One aspartate dominates this site. It sits where a loop runs into a helix on the target, an acyl-CoA thioesterase from Aliikangiella (the chain shown may be one domain of it), and much of the binder crowds around it. Enzymes of this family cut acyl-CoA into a free fatty acid and coenzyme A. The binder is a nanobody, numbered here sequentially along the chain rather than by an antibody scheme.

Target sequence: MDAFNHINNTVYFRYFENARIEYFERTNINALMQKTKIGPILGETECKYLAPLTYPDKITVGAKVTEIKEKRFSQHYEVFSHKMNKVVAKGRGEIVYFNYADAQTCRIPDEILAAIDRLENQVAGER

Starting nanobody: DVQLQASGGGSVQAGGSLRLSCVASQNIGNFDAMGWYRQVPGSQRERVALILPRRILIAGSVEGRFTISRDNAKNSIYLQMNNLKPEDSAVYYCRAIKGDYYWGQGTQVTVSS

Structure prediction before any mutation:
């Protein structure tokens, strides 16, 4: 990339992935997956490009859970440019719960549902 | 540390209703989750309903028939079971999460055709 070519559009999906991984760490999803082989798989993701980013820039990427079902949850992502002082991209991820030991989808564990609910309450209170 | 006592099971004909109660030994206002599971002999326990501070989840097999509710003043959760079917027959267990996991004793629900 150079100053006249904006960042590659696939980089936004990498930003979403970083936010998703941090979310999984804070909700203990990764630790439980290591212990039980029950964990997430990304089923779908999308990005809406609102404004192009140019290097250099300081960005903030946020993730929140917008919908929870028995076997899946949805995340909403936003990329905020501090240089432009606005949201420059939005995204969505569909996370499906999977039992890797028997290769089948499974219910989200209670402890993970509780952890997601607690984190979303903490983030809301921090705003 | 947390003790859970489930009650309200019994026998009922198909189409009938029952209300299960689960009383906790502590203030449930700071619990991470509470819920109901059921078990048929020879099978694993399955989640029927879960209540979180901000969300409720109901299993698809009972959606529209079962409702979970919480009464913080009584340290209790309830499972209202309407339009019961023979396949709802099981031992029902209350569960709580407050750091660790806690289970109540089961209460038998038997639905006859």
């Amino acid at each position: 990339m150079d100053a006249f070519n904006h960042i590659n559009n696939t980089v936004y999906f990498r930003y979403f992935e970083n936010a998703r991984i941090e979310y999984f760490e804070r909700t203990n999803i990764n630790a439980l997956m290591q212990k039980t082989k029950i964990g997430p798989i990304l089923g779908e993701t999308e990005c809406k490009y609102l404004a192009p980013l140019t290097y250099p820039d300081k960005i903030t990427v946020g993730a929140k859970v917008t919908e929870i079902k028995e076997k899946r949850f949805s995340q909403h992502y936003e990329v905020f440019s501090h240089k432009m002082n606005k949201v420059v991209a939005k995204g969505r991820g569909e996370i499906v719960y999977f039992n890797y030991a028997d290769a089948q989808t499974c219910r989200i564990p209670d402890e993970i549902l509780a952890a997601i609910d607690r984190l979303e309450n903490q983030v809301a209170g921090e705003r | 540390d947390v003790q859970l006592q489930a009650s309200g099971g019994g026998s009922v004909q198909a189409g009938g209703s029952l209300r299960l109660s689960c009383v906790a030994s502590q203030n449930i206002g700071n619990f991470d989750a509470m819920g109901w599971y059921r078990q048929v002999p020879g099978s694993q326990r399955e989640r029927v309903a879960l209540i979180l501070p901000r969300r409720i989840l109901i299993a698809g097999s009972v959606e529209g028939r079962f409702t979970i509710s919480r009464d913080n003043a009584k340290n209790s959760i309830y499972l209202q079971m309407n339009n019961l079917k023979p396949e709802d027959s099981a031992v029902y267990y209350c569960r709580a999460i407050k750091g660790d996991y806690y289970w109540g004793q089961g209460t038998q629900v038997t639905v006859s055709s």

The aspartate is D110. In the starting model the nanobody's R95 forms a salt bridge with it, as does framework R47, which also bridges E70. Y37 hydrogen-bonds to it, and L50 and I97 pack on it. Further along the target's helices lies a mixed surface: L113 and A114 offer a small greasy patch, D117 and E111 add more negative charge, and R118 is a lone positive group, met by the binder's D32. L50, L52 and L57 cover L113, R55 pairs with D117, R54 reaches N121, and Y101 holds E111.

Nothing here has been tested at the bench: a structure prediction model supplies the poses, and its own confidence in the interface decides whether each variant counts as better or worse. Each variant is compared with the template, the best design so far.

## Trial 1: L50R/L52I/L57F

L50R/L52I/L57F is likely a large setback. All three edits fall in CDR2, on the leucines that cover L113 in the template; L50 also touches D110, and L52 also touches A114 and D117. With the edits in place, the model finds no placement it trusts, so there are no new contacts to read. One plausible reason is that an arginine at position 50 puts charge where a greasy side chain meets L113, but the three edits can't be separated. The template stays the starting design.

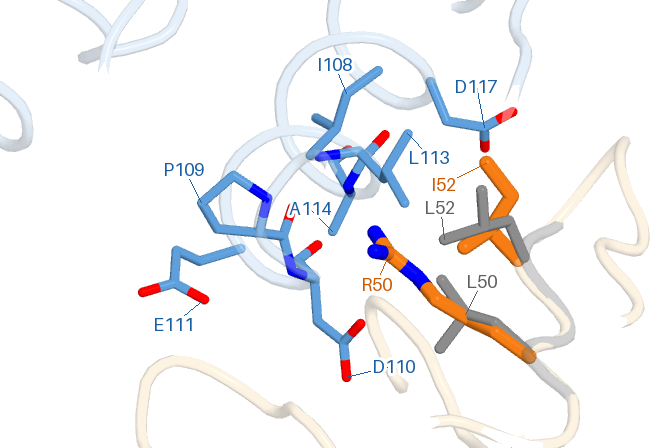
Close-up of L50R and L52I laid onto the earlier design's pose, with the old side chains in gray, the new ones in orange and target residues I108, P109, D110, E111, L113, A114 and D117 in blue. Throughout, dashed lines are the polar contacts of just the one model drawn; the description keeps to bonds found in a majority of the models.

## Trial 2: R54N/A59D/R95P

R54N/A59D/R95P appears to have no real effect on predicted binding to the target. In CDR2, N54 exchanges the arginine's hydrogen bond to N121 for bonds to D117, one from its backbone and one from its side chain, and still packs on N121. D59 brings a negative charge close to the target's E70, which A59 hardly met. In CDR3, P95 gives up the salt bridge to D110, while Y101 moves from E111 to D110. Gains and losses may roughly cancel. The template is unchanged.

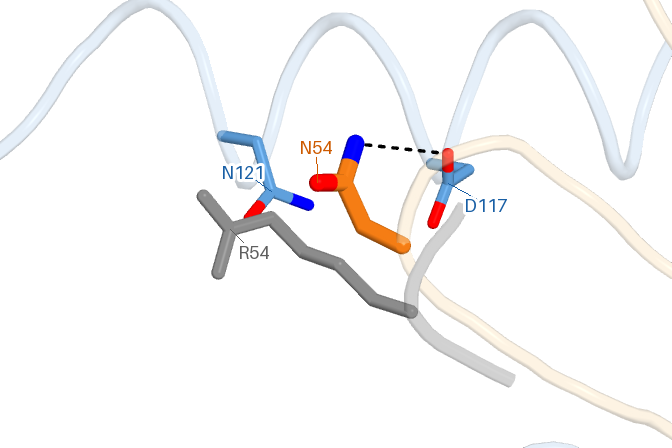
Close-up of R54N with target residues D117 and N121.

## Trial 3: D32L/R95Y/Y101D

Against the template, D32L/R95Y/Y101D is predicted to leave a much poorer binder. D32, in CDR1, pairs with the target's R118; R95 pairs with D110; Y101 hydrogen-bonds to E111 and packs on it. The variant has no reliable pose, so the fate of each contact is unknown. The charges do look unfavorable: two salt-bridging side chains become neutral, and D101 would set a negative group where the template meets the negative E111. The template carries on as before.

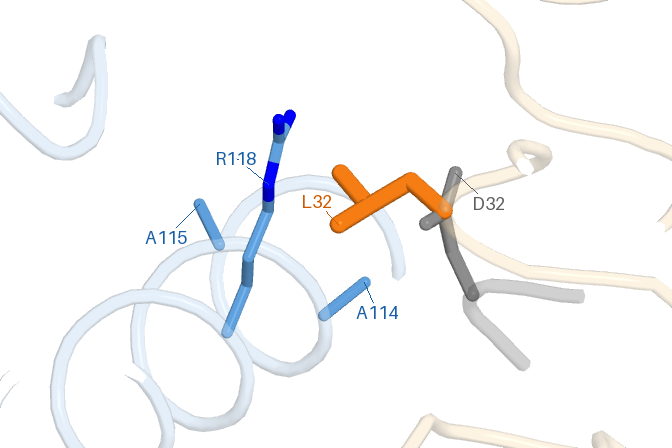
Close-up of D32L with target residues A114, A115 and R118.

## Trial 4: L52M/P53L/L57V

For L52M/P53L/L57V, the predicted affinity goes up. M52 keeps the leucine's packing on L113, A114 and D117. L53, replacing a proline that made only slight contact, now hydrogen-bonds to D117 through its backbone and packs on N121. V57 stays on L113 and also reaches E70. The neighboring R55 gains contacts with D117 and N121. The likely common thread is that the greasy cover over L113 survives while the loop gains hold on D117, though no single edit can claim the credit. All three are carried forward in the new template.

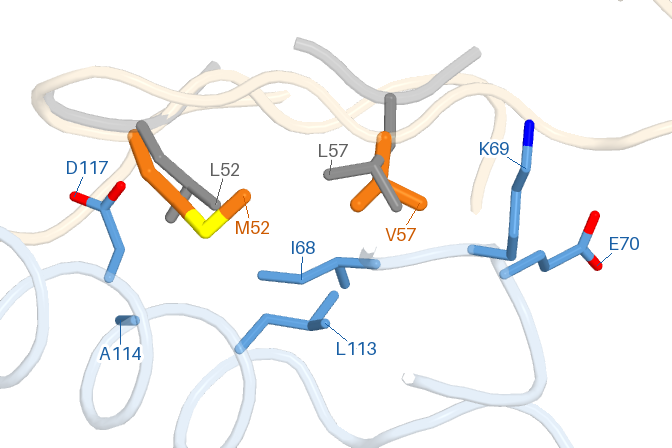
Close-up of L52M and L57V with target residues I68, K69, E70, L113, A114 and D117.

## Trial 5: R54N

Against the template, R54N likely ties on predicted binding. This edit stands alone, so the reading is clean. The arginine packs on N121; the asparagine does too, and adds a side-chain hydrogen bond to N121 and a backbone one to D117. In exchange, R55 loses its own hydrogen bond to N121. That trade may explain the level result: the small polar side chain fits this polar corner, but partly takes over a bond already made next door. The template keeps R54.

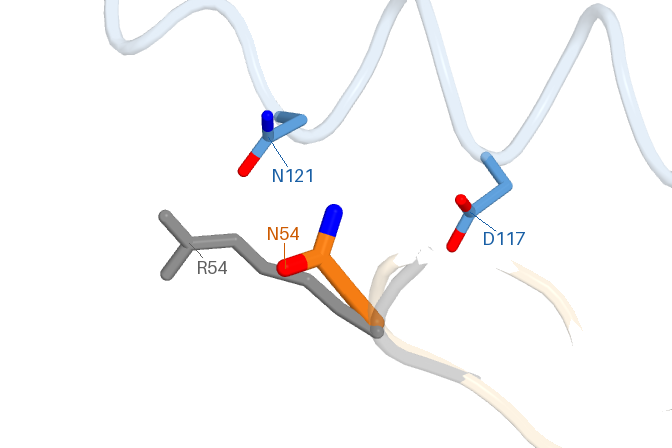
Close-up of R54N with target residues D117 and N121.

## Trial 6: G29L/R54N/I56T

G29L/R54N/I56T is likely an improvement. N54 now hydrogen-bonds to both D117 and N121 and packs on both, with its backbone bonded to D117 as well. R55 again gives up its bond to N121, and R47 ends up near the target's R107, a like-charge pairing that should not help. Neither L29 in CDR1 nor T56 in CDR2 has a steady contact with the target, and nor did the residues they replace. Since R54N alone is level, the gain seems to need at least one of these partners, and the contacts don't say how. All three edits join the template.

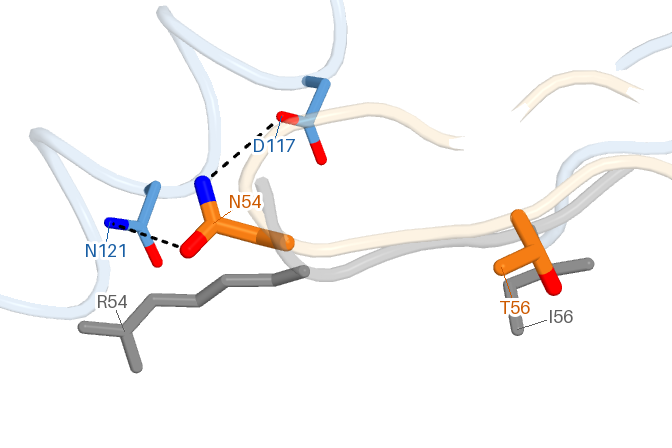
Close-up of R54N and I56T with target residues D117 and N121.

## Trial 7: L50N/A59N/Y101N

L50N/A59N/Y101N appears to impair predicted binding to the target badly. L50 packs on D110 and L113, A59 only grazes E70, and Y101 hydrogen-bonds to E111. The model can't place the variant with confidence. Asparagine at position 50 is polar where the template sets a greasy side chain against L113, which is a likely weakness, though the other two edits may share the blame. The template stands.

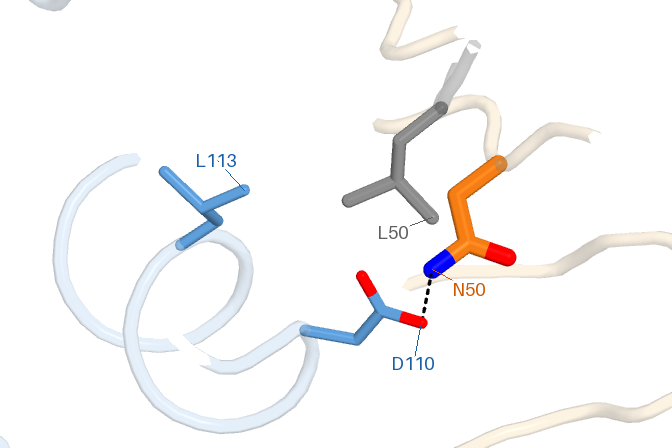
Close-up of L50N with target residues D110 and L113.

## Trial 8: A33Q/N54R/I58Y

Against the template, A33Q/N54R/I58Y is predicted to leave a poorer binder. Q33, in CDR1, gains a hydrogen bond to the backbone of D110. R54 keeps only a bond to N121 and drops everything N54 made with D117. Y58 grazes E70, just as I58 did. Elsewhere, L50 lets go of both D110 and L113, and M52 loses A114. The bulkier glutamine may disturb its greasy neighbors, so that one new polar bond costs more than it brings. None of the edits is kept.

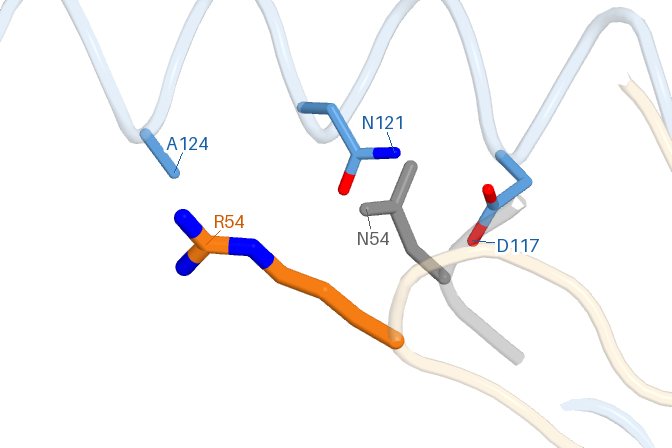
Close-up of N54R with target residues D117, N121 and A124.

## Trial 9: V57N

For V57N, the predicted affinity goes down, and by a lot. Only one residue changes, so the drop belongs to it. V57 packs on L113; N57 scarcely makes contact there. The binder's G60 also loses its backbone hydrogen bond to E70, and new packing of R47 on D110 does not make up for it. The likely reason is polarity: asparagine is a poor match for a leucine. V57 stays in the template.

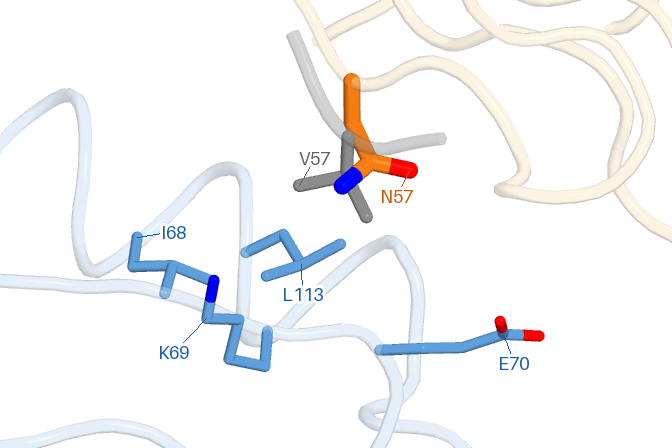
Close-up of V57N with target residues I68, K69, E70 and L113.

## Trial 10: D32T/L50R/A59H

Against the template, D32T/L50R/A59H likely loses on predicted binding by a wide margin. D32 holds R118 by a salt bridge, L50 packs on D110 and L113, and A59 lies lightly against E70. The variant yields no dependable pose. Threonine has no charge to offer R118, a likely part of the loss. R50 might be expected to suit D110, yet any such attraction does not rescue the design. The template is unchanged.

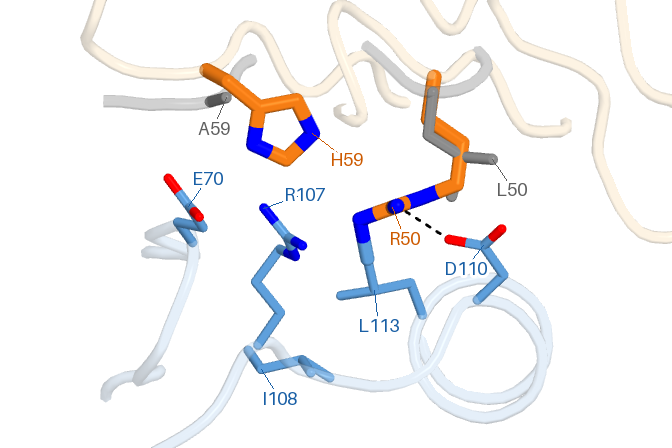
Close-up of L50R and A59H with target residues E70, R107, I108, D110 and L113.

## Trial 11: D32N/I58P/Y101L

D32N/I58P/Y101L is likely a large setback. This time the model does place the binder, so the losses are visible. N32 is similar in size to aspartate but uncharged; its salt bridge to R118 is gone, leaving a faint touch on A114. L101 has no steady contact where Y101 bonds to E111. P58 grazes E70 much as I58 does. Losing polar partners at both ends of the site probably accounts for much of the fall, in shares that can't be assigned. The template holds.

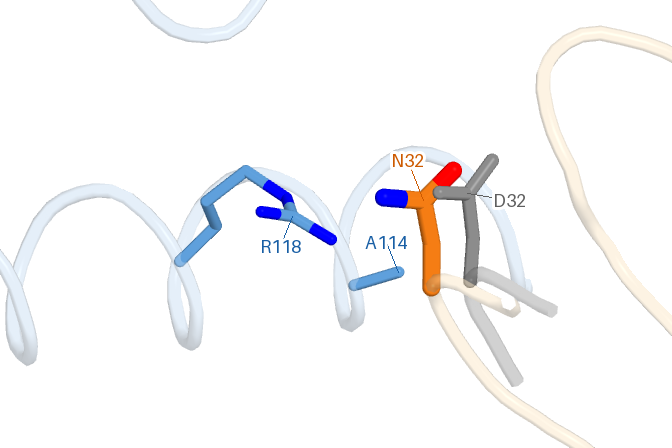
Close-up of D32N with target residues A114 and R118.

## Trial 12: D32N/L50S/R55K

D32N/L50S/R55K appears to impair predicted binding to the target severely. In the template, D32 pairs with R118, L50 covers D110 and L113, and R55 grips D117 with a salt bridge, hydrogen bonds and packing. No trustworthy pose emerges for the variant. K55 keeps the positive charge, so charge alone can't explain the result; serine's small polar side chain in place of L50 is one likely contributor. The template goes on unaltered.

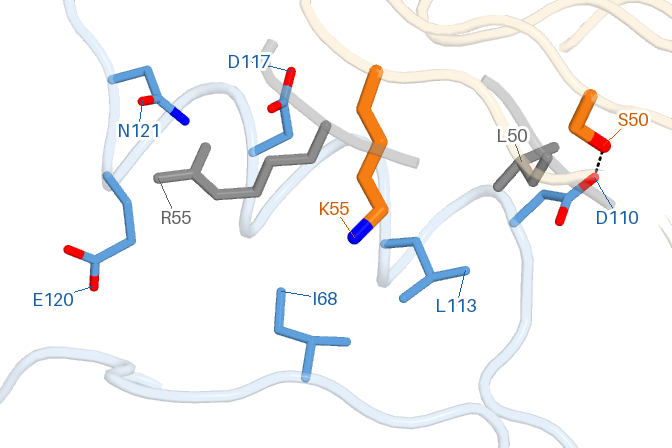
Close-up of R55K and L50S with target residues I68, D110, L113, D117, E120 and N121.

## Trial 13: L53F/A59V/Y101F

Against the template, L53F/A59V/Y101F is predicted to leave a poorer binder. F53 hydrogen-bonds to D117 through its backbone, and V59 packs on E70, where alanine barely reached. F101 still packs on E111 but has lost the tyrosine's hydrogen bond to it, and V57 no longer packs on L113. The missing hydroxyl on F101 is a likely cost, since E111 is charged and phenylalanine has no polar group to offer it. The template keeps L53, A59 and Y101.

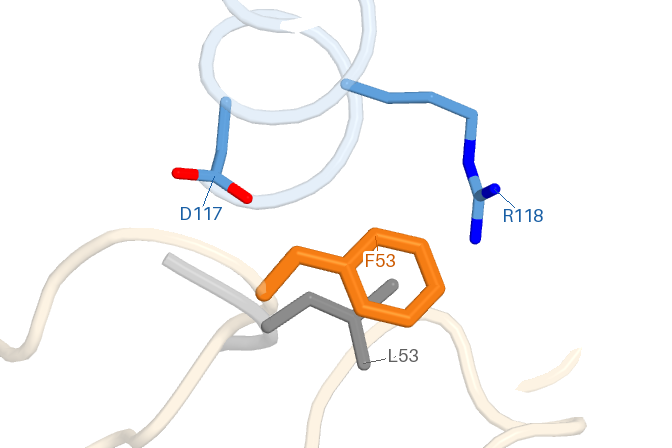
Close-up of L53F with target residues D117 and R118.

## Trial 14: R55E/I58E/I97L

For R55E/I58E/I97L, the predicted affinity goes sharply down. R55 is the template's main grip on D117, I58 brushes E70, and I97 packs on D110. The model has no confidence in any placement of the variant. Charge offers the simplest inference: E55 would face D117, and E58 would sit near E70, negative against negative both times. What L97 does here can't be read. The template stays put.

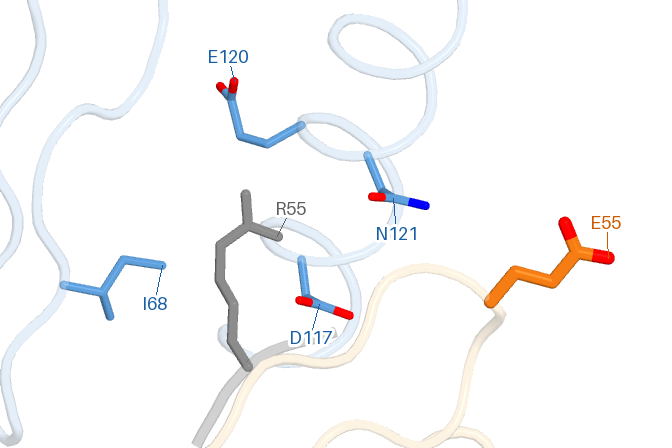
Close-up of R55E laid onto the earlier design's pose, with target residues I68, D117, E120 and N121.

## Trial 15: D32K/A59L/Y101W

Against the template, D32K/A59L/Y101W likely loses on predicted binding. K32 reverses the charge that pairs with R118 and now only skims A114. L59 touches E70 as lightly as alanine did. W101 packs on both D110 and E111, a broader contact than before, but without the tyrosine's hydrogen bond. Positive K32 near positive R118 is probably unfavorable, though the other edits may add to the loss. Nothing is carried over.

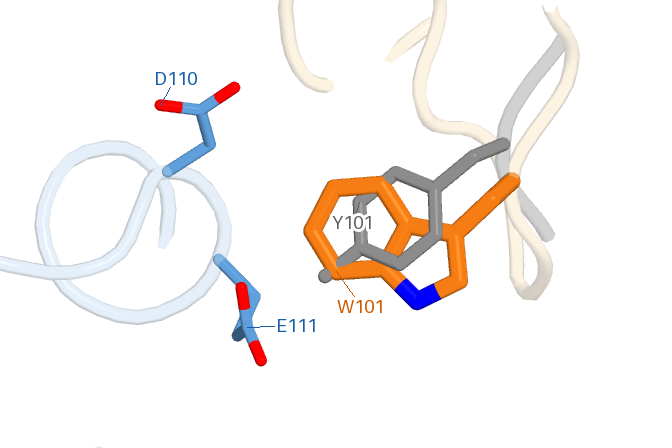
Close-up of Y101W with target residues D110 and E111.

## Trial 16: M52I/A59V/R95K

M52I/A59V/R95K is likely a large setback. M52 packs on L113, A114 and D117, A59 grazes E70, and R95 pairs with D110. The variant gives no pose worth reading. All three edits look mild, since I52 is still greasy and K95 still positive. One possibility is that the branched isoleucine fits less well than the flexible methionine, but this isn't isolated. The template keeps all three residues.

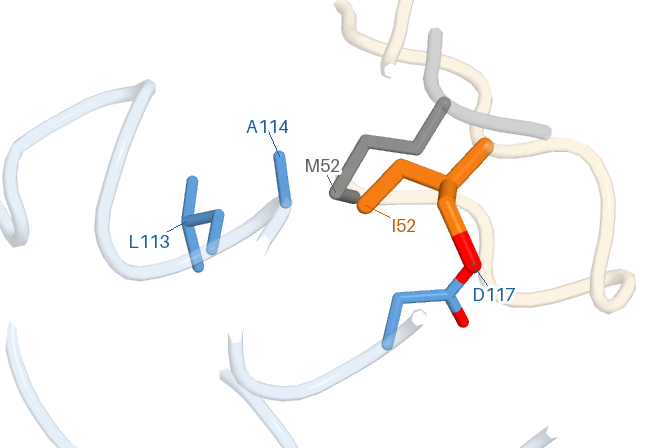
Close-up of M52I with target residues L113, A114 and D117.

## Trial 17: I97L

I97L appears to improve predicted binding to the target. It is a single edit in CDR3, so the gain is its own. I97 packs on D110; L97 packs on E111 instead, and Y101 now packs on D110 while keeping its bond to E111. The two side chains are equally greasy and equal in size, so the benefit probably comes from shape, letting the pair share the two acidic residues. L97 enters the template.

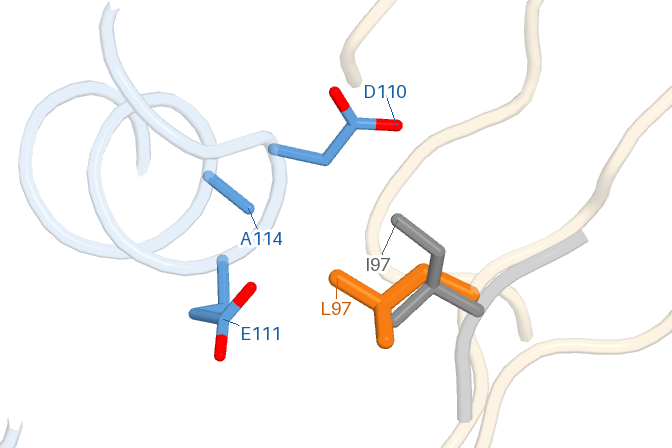
Close-up of I97L with target residues D110, E111 and A114.

## Trial 18: M52S/V57Y/L97I

Against the template, M52S/V57Y/L97I is predicted to leave a much poorer binder. S52 hydrogen-bonds to D117 and still packs on D117 and A114, but no longer covers L113. Y57 does stay on L113. I97 goes back to D110, and Y101 returns to packing on E111. N54 also loses its side-chain bond to D117 and its packing there. Serine is probably too small and polar to replace methionine over L113, though the blame is shared among three edits. The template is unchanged.

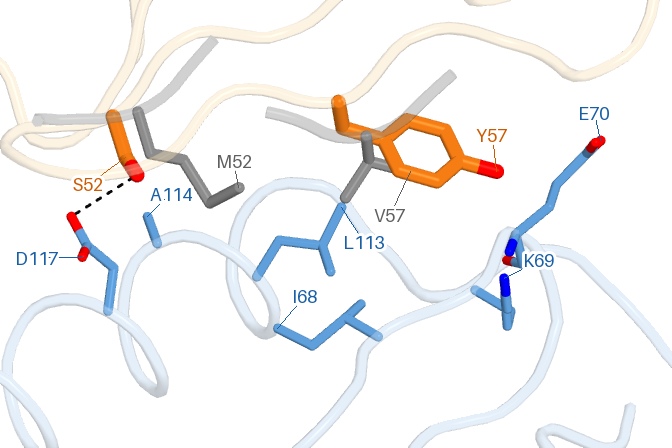
Close-up of M52S and V57Y with target residues I68, K69, E70, L113, A114 and D117.

## Trial 19: A33V/N54R/V57R

For A33V/N54R/V57R, the predicted affinity goes steeply down. There are real gains: V33 packs on D110 and A114, and R57 packs on I68 and L113 and hydrogen-bonds to the backbone of I68. The losses run wider. R54 only packs on N121, without N54's bonds to D117 and N121; L53 and G60 lose their backbone bonds to D117 and E70; and Y101 loses its bond to E111. The larger, charged side chains probably upset this close-fitting loop. The template is left as it was.

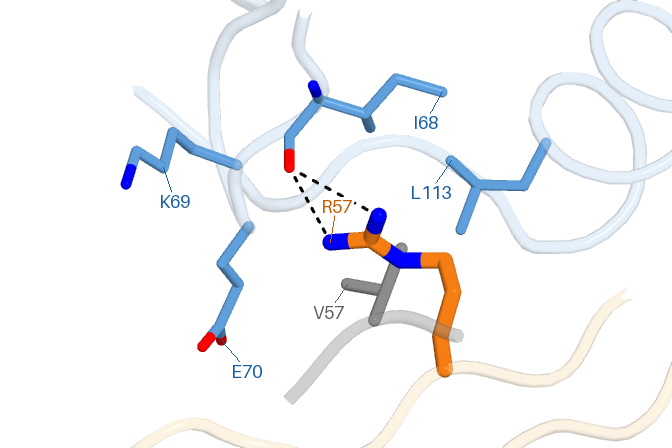
Close-up of V57R with target residues I68, K69, E70 and L113.

The best design is therefore the template from I97L. It carries G29L, L52M, P53L, R54N, I56T, L57V and I97L, and is predicted to be far better than the starting nanobody.

Final nanobody: DVQLQASGGGSVQAGGSLRLSCVASQNILNFDAMGWYRQVPGSQRERVALIMLNRTVIAGSVEGRFTISRDNAKNSIYLQMNNLKPEDSAVYYCRALKGDYYWGQGTQVTVSS

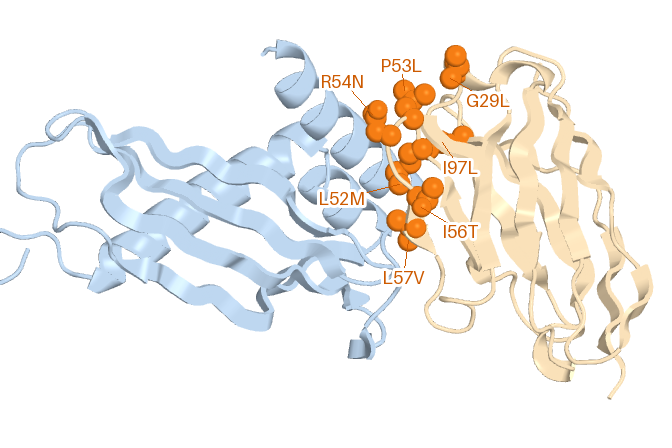
The whole final complex, with the target in pale blue, the binder in pale orange and the side chains that differ from the start as orange spheres.

## What this target wants from a binder

The predictions favor a greasy center ringed by well-matched charges. Over the target's L113, positions 50, 52 and 57 want hydrophobic side chains of the right shape. Asparagine at 57 fails by itself, the clearest warning of the run. Phenylalanine, tyrosine and arginine there also sit in losing variants, so bulk looks risky too. Arginine, asparagine and serine at 50 all appear in heavy losses, always with other edits. At 52, methionine belongs to a winning set, while isoleucine and serine appear only in losing ones.

Around that center, the charges want their opposites. D32 faces R118, and every replacement tried, whether neutral or positive, falls in a losing variant. R55 faces D117, and neither lysine nor glutamate comes through, again in company. R95 faces D110, but its case is less certain: proline there belongs to a level variant, while tyrosine and lysine belong to poor ones. Y37 and R47 also engage D110 and were never changed, so their importance is only inferred.

Asparagine suits position 54, beside D117 and N121, though by itself it only ties with arginine; its benefit shows up alongside G29L and I56T. Leucine at 97 is favored over isoleucine on its own evidence. Tyrosine at 101 combines packing with a hydrogen bond to E111, and none of its five replacements appears in a winning variant. Position 59, near E70, stays unresolved, because every edit there came with others.

The things to avoid, then, are polar groups over L113, negative charge facing D110, E111 or D117, and positive charge facing R118. A new contact is no guarantee either: several losing variants gain one while the contacts around it slip.